# Shaping a nanobody against a Natrialbaceae Tat signal sequence protein

The target, a Natrialbaceae protein annotated as a Tat (twin-arginine translocation) pathway signal sequence: MVSRRNLLTSIATLTSATLAGCSTFLEEESDRHYANMYNGAEKPHDFVVTVTNKAGETIFDHEYELGARSADENRIIDGTPREVTVTIDDTNPVQFPWAPRDGVGTYPEDGCSEGTSASLVIYYQMATEEEITPIYGCATVRDQ

The starting binder, a 112-residue nanobody: EVQLVESGGGLVQAGGSLRLSCVASGITSDSLVMAWYRQPPGNERDWVATILLGVTDYADSVKGRFTVSRDNAKNTLYLQMNSLEPEDTATYYCWDLKRDIWGQGTLVTVSS

Computed backbone of the complex, before any changes:
């Protein structure tokens, strides 16, 4: 189509950096990430999880009501996470960075493979650790 | 429908080792949490170990002696038990949290 050639010529001058961004779209992981909450305690607990991006905008906010040793899996975070906040039973919040490469879990050093994206599990009451343990892996990207 | 089958139990002397396996009849790679529990004779089922994305957690009574591991390609959960003590005598069960299913159990008897 001739109109696309004209569009590319006009855009190429302004969008040299945008074309570099468009190149990353070919292998771009979805703006989609995943949250999972695991209550490892022997009694029920309520959790409020908030995720913010680098601009401080909330991109995920969910209240979990979980029984003993139960989970809620694969909730979608739309956007690029920067910081996670967890409130347990209306206690003082716990904050930690979204850091899959520096965290524990199965997240690979070179990132998730094509068709997958970073997934956070928030593990409450690890017997050998602090009350909250962030654990990272990869999950299959879905449209939801 | 996924089923879990434990194996590897038996009679062992104190100080010995056993390796338990839990084989799933279907794919469990989508299950984030799998665990081992045990039920001593005449007692309630007690938590032993949990594995979640390669991260492991253990009850105090087994820490340093037991190792849980998971092979998603084989749909198998393992429990390596070393330095066994008579109080480790129990039926051992694997558990898939996502499906809330248990195996039928495998008996471990540790004699002095």
């Amino acid at each position: 189509m001739v109109s696309r050639r004209n569009l590319l010529t006009s855009i190429a001058t302004l969008t040299s950096a945008t074309l570099a961004g468009c190149s990353t779209f070919l292998e771009e992981e979805s703006d989609r990430h995943y949250a999972n909450m695991y209550n490892g305690a022997e009694k029920p607990h309520d959790f409020v999880v908030t995720v913010t991006n680098k601009a401080g905008e909330t991109i995920f906010d969910h209240e979990y009501e979980l029984g003993a040793r139960s989970a809620d899996e694969n909730r979608i975070i739309d956007g690029t996470p920067r910081e996670v906040t967890v409130t347990i039973d209306d206690t003082n919040p716990v904050q930690f960075p979204w850091a899959p490469r520096d965290g524990v879990g199965t997240y690979p050093e070179d990132g998730c493979s094509e068709g997958t994206s970073a997934s956070l599990v928030i593990y409450y009451q690890m017997a050998t650790e602090e009350e909250i343990t962030p654990i990272y892996g990869c999950a299959t990207v879905r449209d939801q | 429908e996924v089923q879990l089958v434990e194996s590897g139990g038996g009679l062992v002397q104190a100080g010995g080792s056993l390796r338990l396996s839990c084989v799933a009849s279907g794919i469990t790679s989508d299950s984030l949490v799998m665990a081992w529990y045990r039920q001593p004779p005449g007692n309630e089922r007690d938590w032993v170990a949990t594995i979640l994305l390669g991260v492991t957690d253990y009850a105090d009574s087994v820490k340093g002696r037991f190792t849980v591991s998971r092979d998603n390609a084989k749909n198998t959960l393992y429990l390596q038990m070393n330095s066994l003590e008579p109080e480790d005598t129990a039926t051992y069960y694997c558990w898939d949290l996502k499906r809330d299913i248990w195996g039928q159990g495998t008996l471990v008897t540790v004699s002095s």

The site lies mostly on target strands, with a largely hydrophobic patch at Y38, V121, Y123 and I135 and a more polar stretch from R69 to N74. The nanobody's CDR2 loop covers the patch, while CDR1 and CDR3 meet target Y38 and E73. Numbering is sequential along each chain, not by antibody convention, and residues are the binder's unless marked as the target's.

All structures and effects of substitutions here are inferred from computational predictions, not measured. Each variant is built on, and compared with, the best design so far, called the template.

## CDR2 and the contacts with target E73

Does G54S with K98Y reduce affinity for the target?

Result: Yes, predicted affinity falls sharply. In the template, K98 forms a salt bridge with target E73 and G54 grazes target T106. The variant cannot be placed reliably, so contacts offer no explanation.

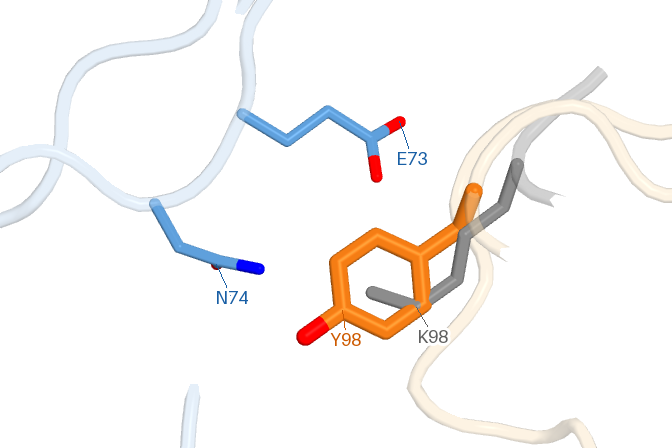
K98Y near target E73 and N74, with the old side chain gray, the new one orange and target residues blue. The close-ups each come from a single predicted structure, whose polar contacts are dashed; a bond that most other predictions lack is treated as absent in the text.

Is it correct that L32I with T56I outperforms the template?

Result: No, predicted binding is on par, and the template stays. I32 keeps target E73 but loses N36, while position 56 remains peripheral. The K98 salt bridge disappears, perhaps offset by a new hydrogen bond from T50 to target Y38.

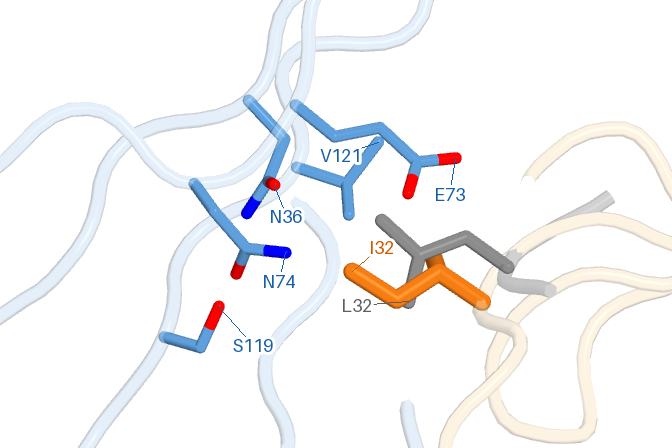
L32I among target N36, E73 and V121.

Does L53F with T56G strengthen binding?

Result: Yes, modelled binding strengthens, and this becomes the template. F53 keeps the backbone hydrogen bond to target T106 and extends leucine's contact with target I135 to S119, V121, Y136 and G137. Position 56 still only skims target M126, so the broad ring is the likelier contributor. The gain comes despite losing the K98 salt bridge.

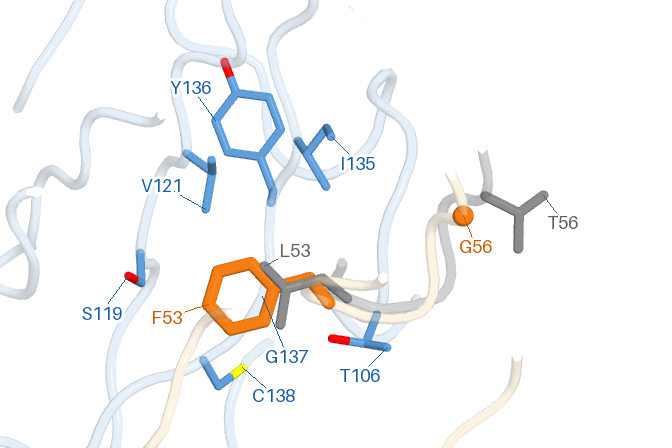
L53F and T56G, with target S119, V121 and I135 to G137.

Is L52V with K98Y likely to gain or lose affinity?

Result: It is predicted to gain, and both substitutions carry forward. The smaller V52 gives up target Y38 but holds V121, Y123 and I135. Y98 rests against target E73 and N74, where lysine had only a glancing contact with E73. CDR1 also adjusts, with backbone hydrogen bonds from D30 to target N74 and from L32 to target E73. Neither substitution can take sole credit.

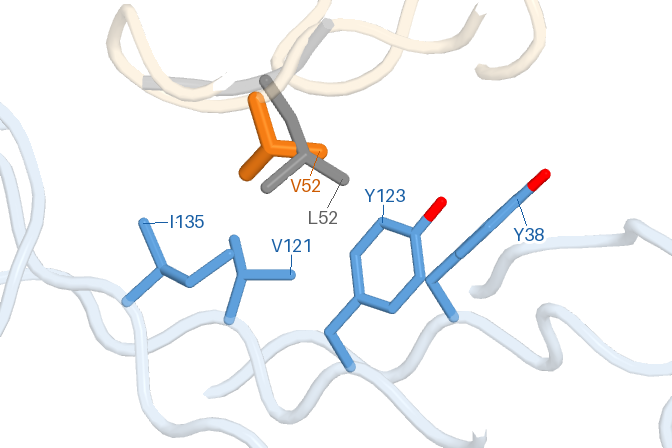
L52V beside target Y38, V121, Y123 and I135.

## CDR1 and the hydrophobic patch

Does S31D with F53T reduce affinity?

Result: Yes, computed affinity drops steeply. S31 hardly reaches target E73, whereas D31 hydrogen-bonds to target S119. However, T53 retains only target I135, both new CDR1 backbone bonds vanish, and D30 loses the template's salt bridge to target R142. The damage may span both loops.

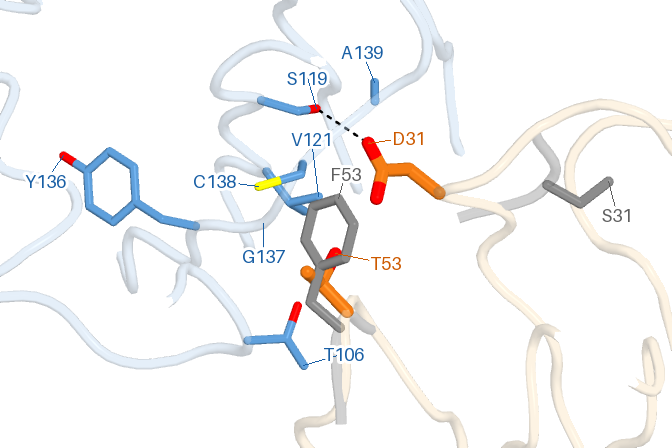
F53T and S31D near target S119, V121 and Y136.

Is it correct that V33L with F53A outperforms the template?

Result: No, it is predicted to bind far less well. L33 loses valine's contact with target A71 and its backbone hydrogen bond to target E73. A53 only brushes the strand that phenylalanine covers. Either loss could matter.

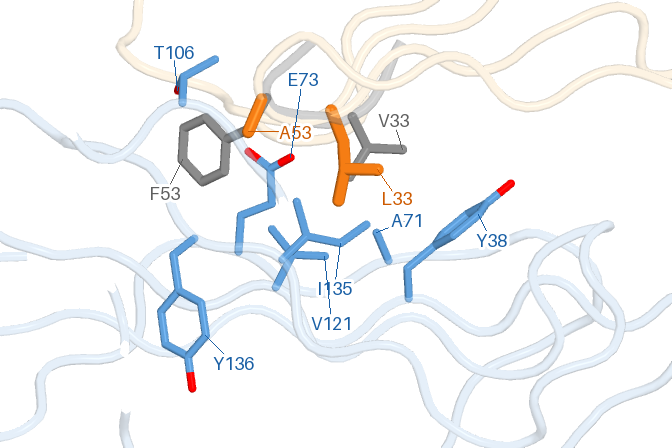
F53A and V33L, with target Y38, A71, E73 and I135.

Does L32E with T50L strengthen binding?

Result: No, modelled binding gets much weaker. L32 touches target V121 and bonds to E73, but E32 makes no stable contact, possibly because the two glutamates repel. L50 still lies against target Y38 and Y123 but lacks the hydroxyl for threonine's hydrogen bond to Y38.

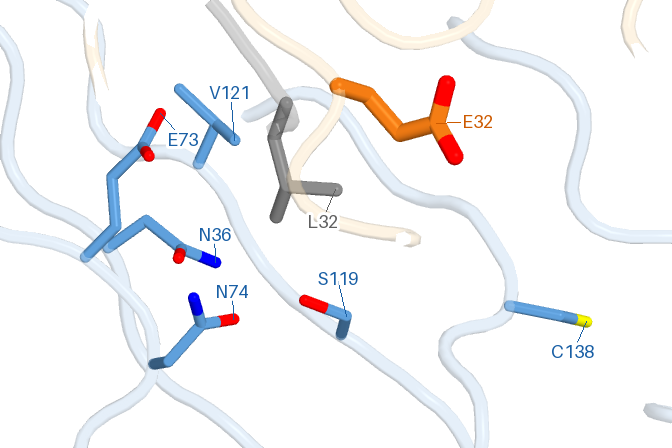
L32E near target E73, N74 and V121.

## CDR3 and its neighboring loops

Is D30E with L97F likely to gain or lose affinity?

Result: A large loss is predicted. E30 keeps the charge but loses the bonds to target N74 and R142, suggesting that length matters. F97 adds target G40 and R69 to leucine's Y38, S70 and A71, yet L32 and V33 lose their backbone bonds to target E73.

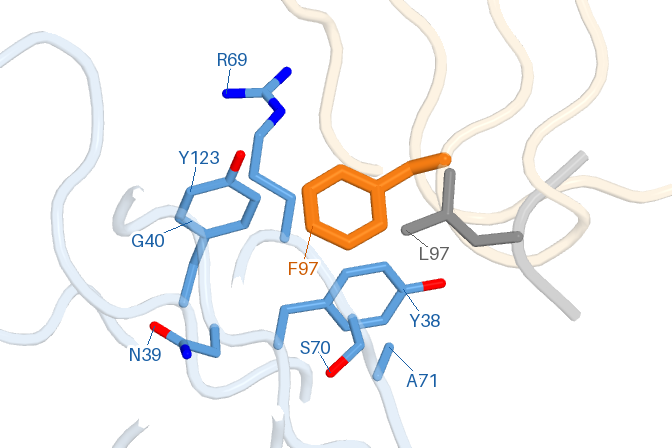
L97F beside target Y38, G40 and R69 to A71.

Does L32I with L97S reduce affinity?

Result: No, predicted affinity seems steady, and the template is retained. I32 keeps the backbone bond to target E73. S97 trades leucine's packing for a hydrogen bond to that same glutamate, which may compensate.

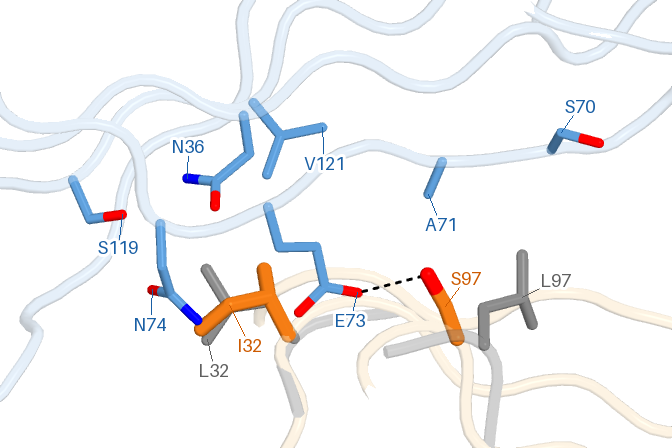
L32I and L97S, with target N36, S70, A71 and E73.

Is it correct that D30L with F53W outperforms the template?

Result: No, its computed binding is far poorer. W53 reaches the same target residues as phenylalanine, while L30 forfeits the links to target N74 and R142. That points toward position 30, though the larger ring may also carry a cost.

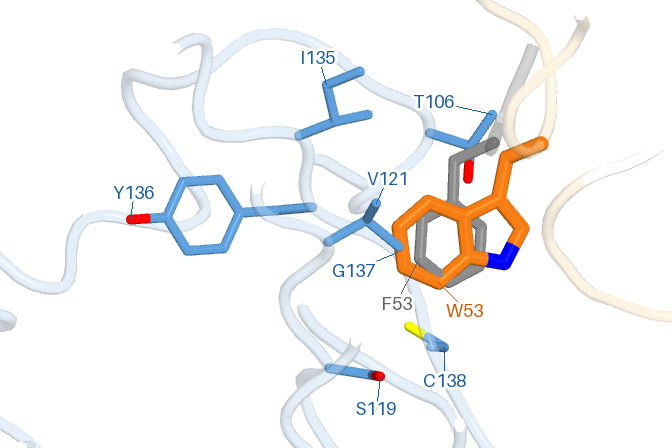
F53W against target S119, V121 and I135 to G137.

Does V52I with Y98T strengthen binding?

Result: No, modelled binding stays about the same, so neither is kept. I52 gains target Y38 and loses I135. T98 replaces tyrosine's contact with target N74 by a hydrogen bond to E73, perhaps balancing the backbone bonds lost at D30 and L32.

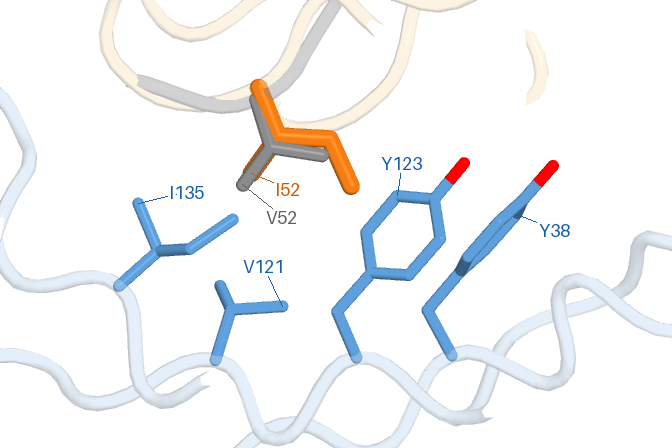
V52I among target Y38, V121, Y123 and I135.

## Position 53 and the polar rim

Is L32D with F53I likely to gain or lose affinity?

Result: It is expected to lose a great deal. D32 puts a negative charge beside target E73 in place of a backbone hydrogen bond, making repulsion a plausible cause. I53 remains hydrophobic but no longer reaches target S119 or I135.

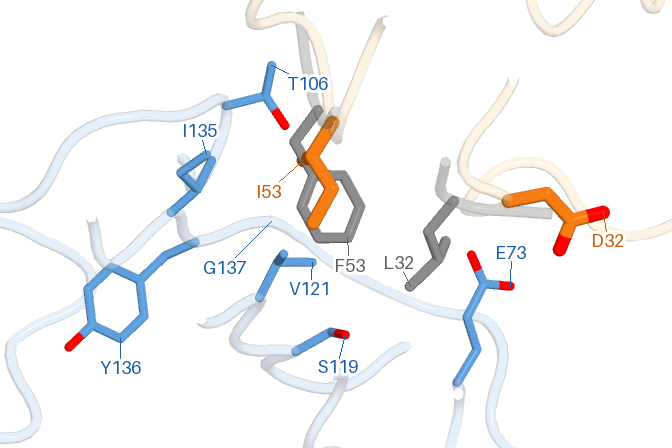
F53I and L32D, with target E73, V121 and I135 to G137.

Does F53R with L97I reduce affinity?

Result: Yes, predicted affinity decreases. I97 preserves leucine's contacts. R53 hydrogen-bonds to target S119 and the I135 backbone but loses V121, and D30 loses its bond to target N74. The new bonds may not repay the cost of partly burying a charge.

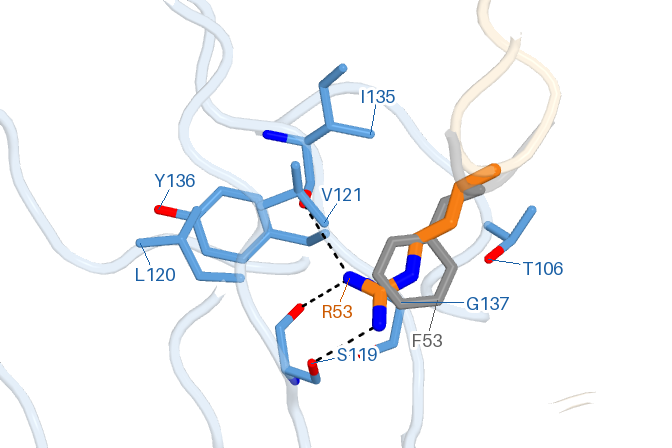
F53R near target S119, V121 and I135.

Is it correct that D30K with L97Y outperforms the template?

Result: No, it is predicted to underperform by a wide margin. K30 abandons target N74 and R142 for a salt bridge with target D143. Y97 hydrogen-bonds to target Y38 and exchanges A71 for R69. Charge reversal, extra bulk or both may outweigh these additions.

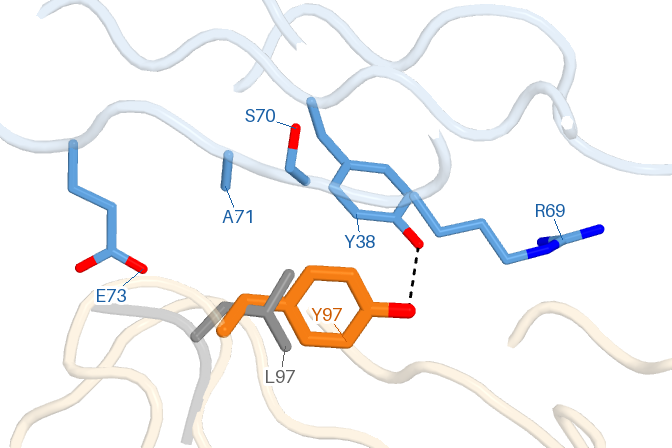
L97Y beside target Y38, R69 and S70.

Does L32I with F53S strengthen binding?

Result: No, computed binding is roughly unchanged, and the template stands. S53 sheds the ring's packing but makes a backbone hydrogen bond with target T106. I32 keeps its backbone bond to target E73, and Y98 adds one. These bonds may compensate, so losing F53 cannot by itself explain the earlier drops.

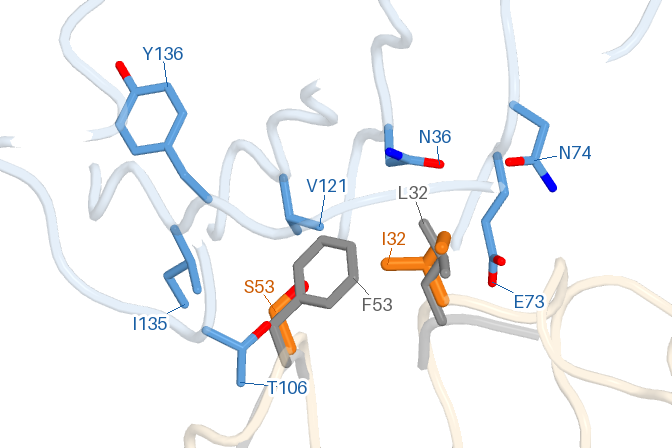
F53S and L32I, with target N36, E73, T106 and I135.

## Around target Y38 and the periphery

Is V33H with V52W likely to gain or lose affinity?

Result: The prediction is a heavy loss. W52 leaves target I135 and spreads onto Y38, A71 and E73, the target surface V33 occupies in the template. H33 scarcely engages, and T50 loses its hydrogen bond to target Y38. The larger side chains probably crowd this region.

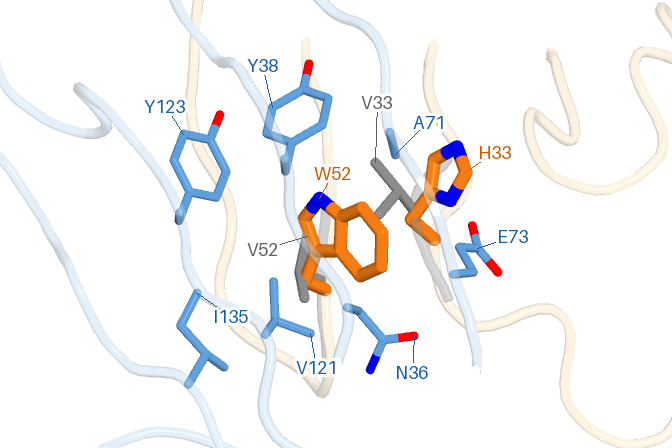
V52W and V33H among target Y38, A71, E73 and Y123.

Does Y58F with W95Y reduce affinity?

Result: No, predicted affinity holds, and the template is unchanged. Position 58 stays at the fringe near target A127, while Y95 loses only a faint contact with target R69. Both appear to contribute little directly.

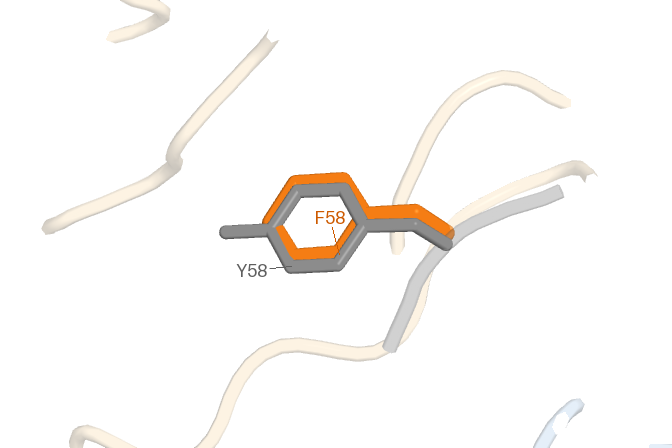
Y58F, with no target residue close enough to be drawn.

## What this target wants

The best design carries L52V, L53F, T56G and K98Y and is predicted to bind far better than the start, with a confidently modelled interface: EVQLVESGGGLVQAGGSLRLSCVASGITSDSLVMAWYRQPPGNERDWVATIVFGVGDYADSVKGRFTVSRDNAKNTLYLQMNSLEPEDTATYYCWDLYRDIWGQGTLVTVSS

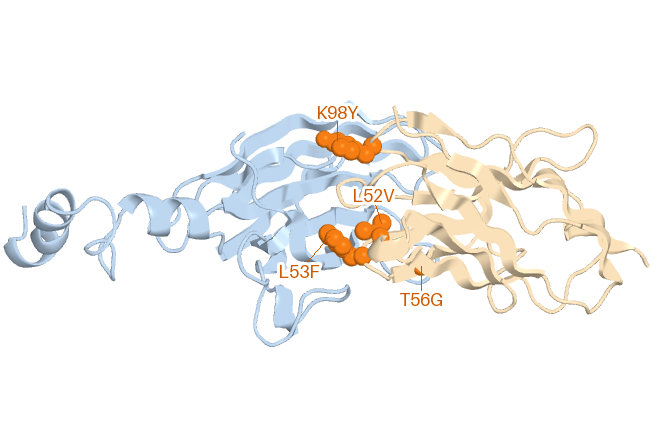
The final complex, with the target pale blue, the binder pale orange and side chains that differ from the start as orange spheres.

The predictions favor a hydrophobic CDR2, with V52, F53 and V55 gathered around target I135. Hydrogen bonds from T50 to target Y38 and from D57 to target Y123 and A127 flank it. Position 52 suits a compact, branched side chain. Phenylalanine gives broad coverage at 53, although serine is on par when paired with L32I.

In CDR1, they favor aspartate at 30 facing target R142, leucine or isoleucine at 32, and valine at 33, with the backbone bonding to target E73 and N74. CDR3 packs through L97 and Y98, but small hydroxyl side chains that bond to target E73 are tolerated in the pairs tried.

The predictions argue against replacing D30, putting an acid at 32, removing the T50 hydroxyl, placing arginine at 53, or adding bulky rings at 33, 52 or 97. Because every variant changes two residues, each of these preferences remains an inference.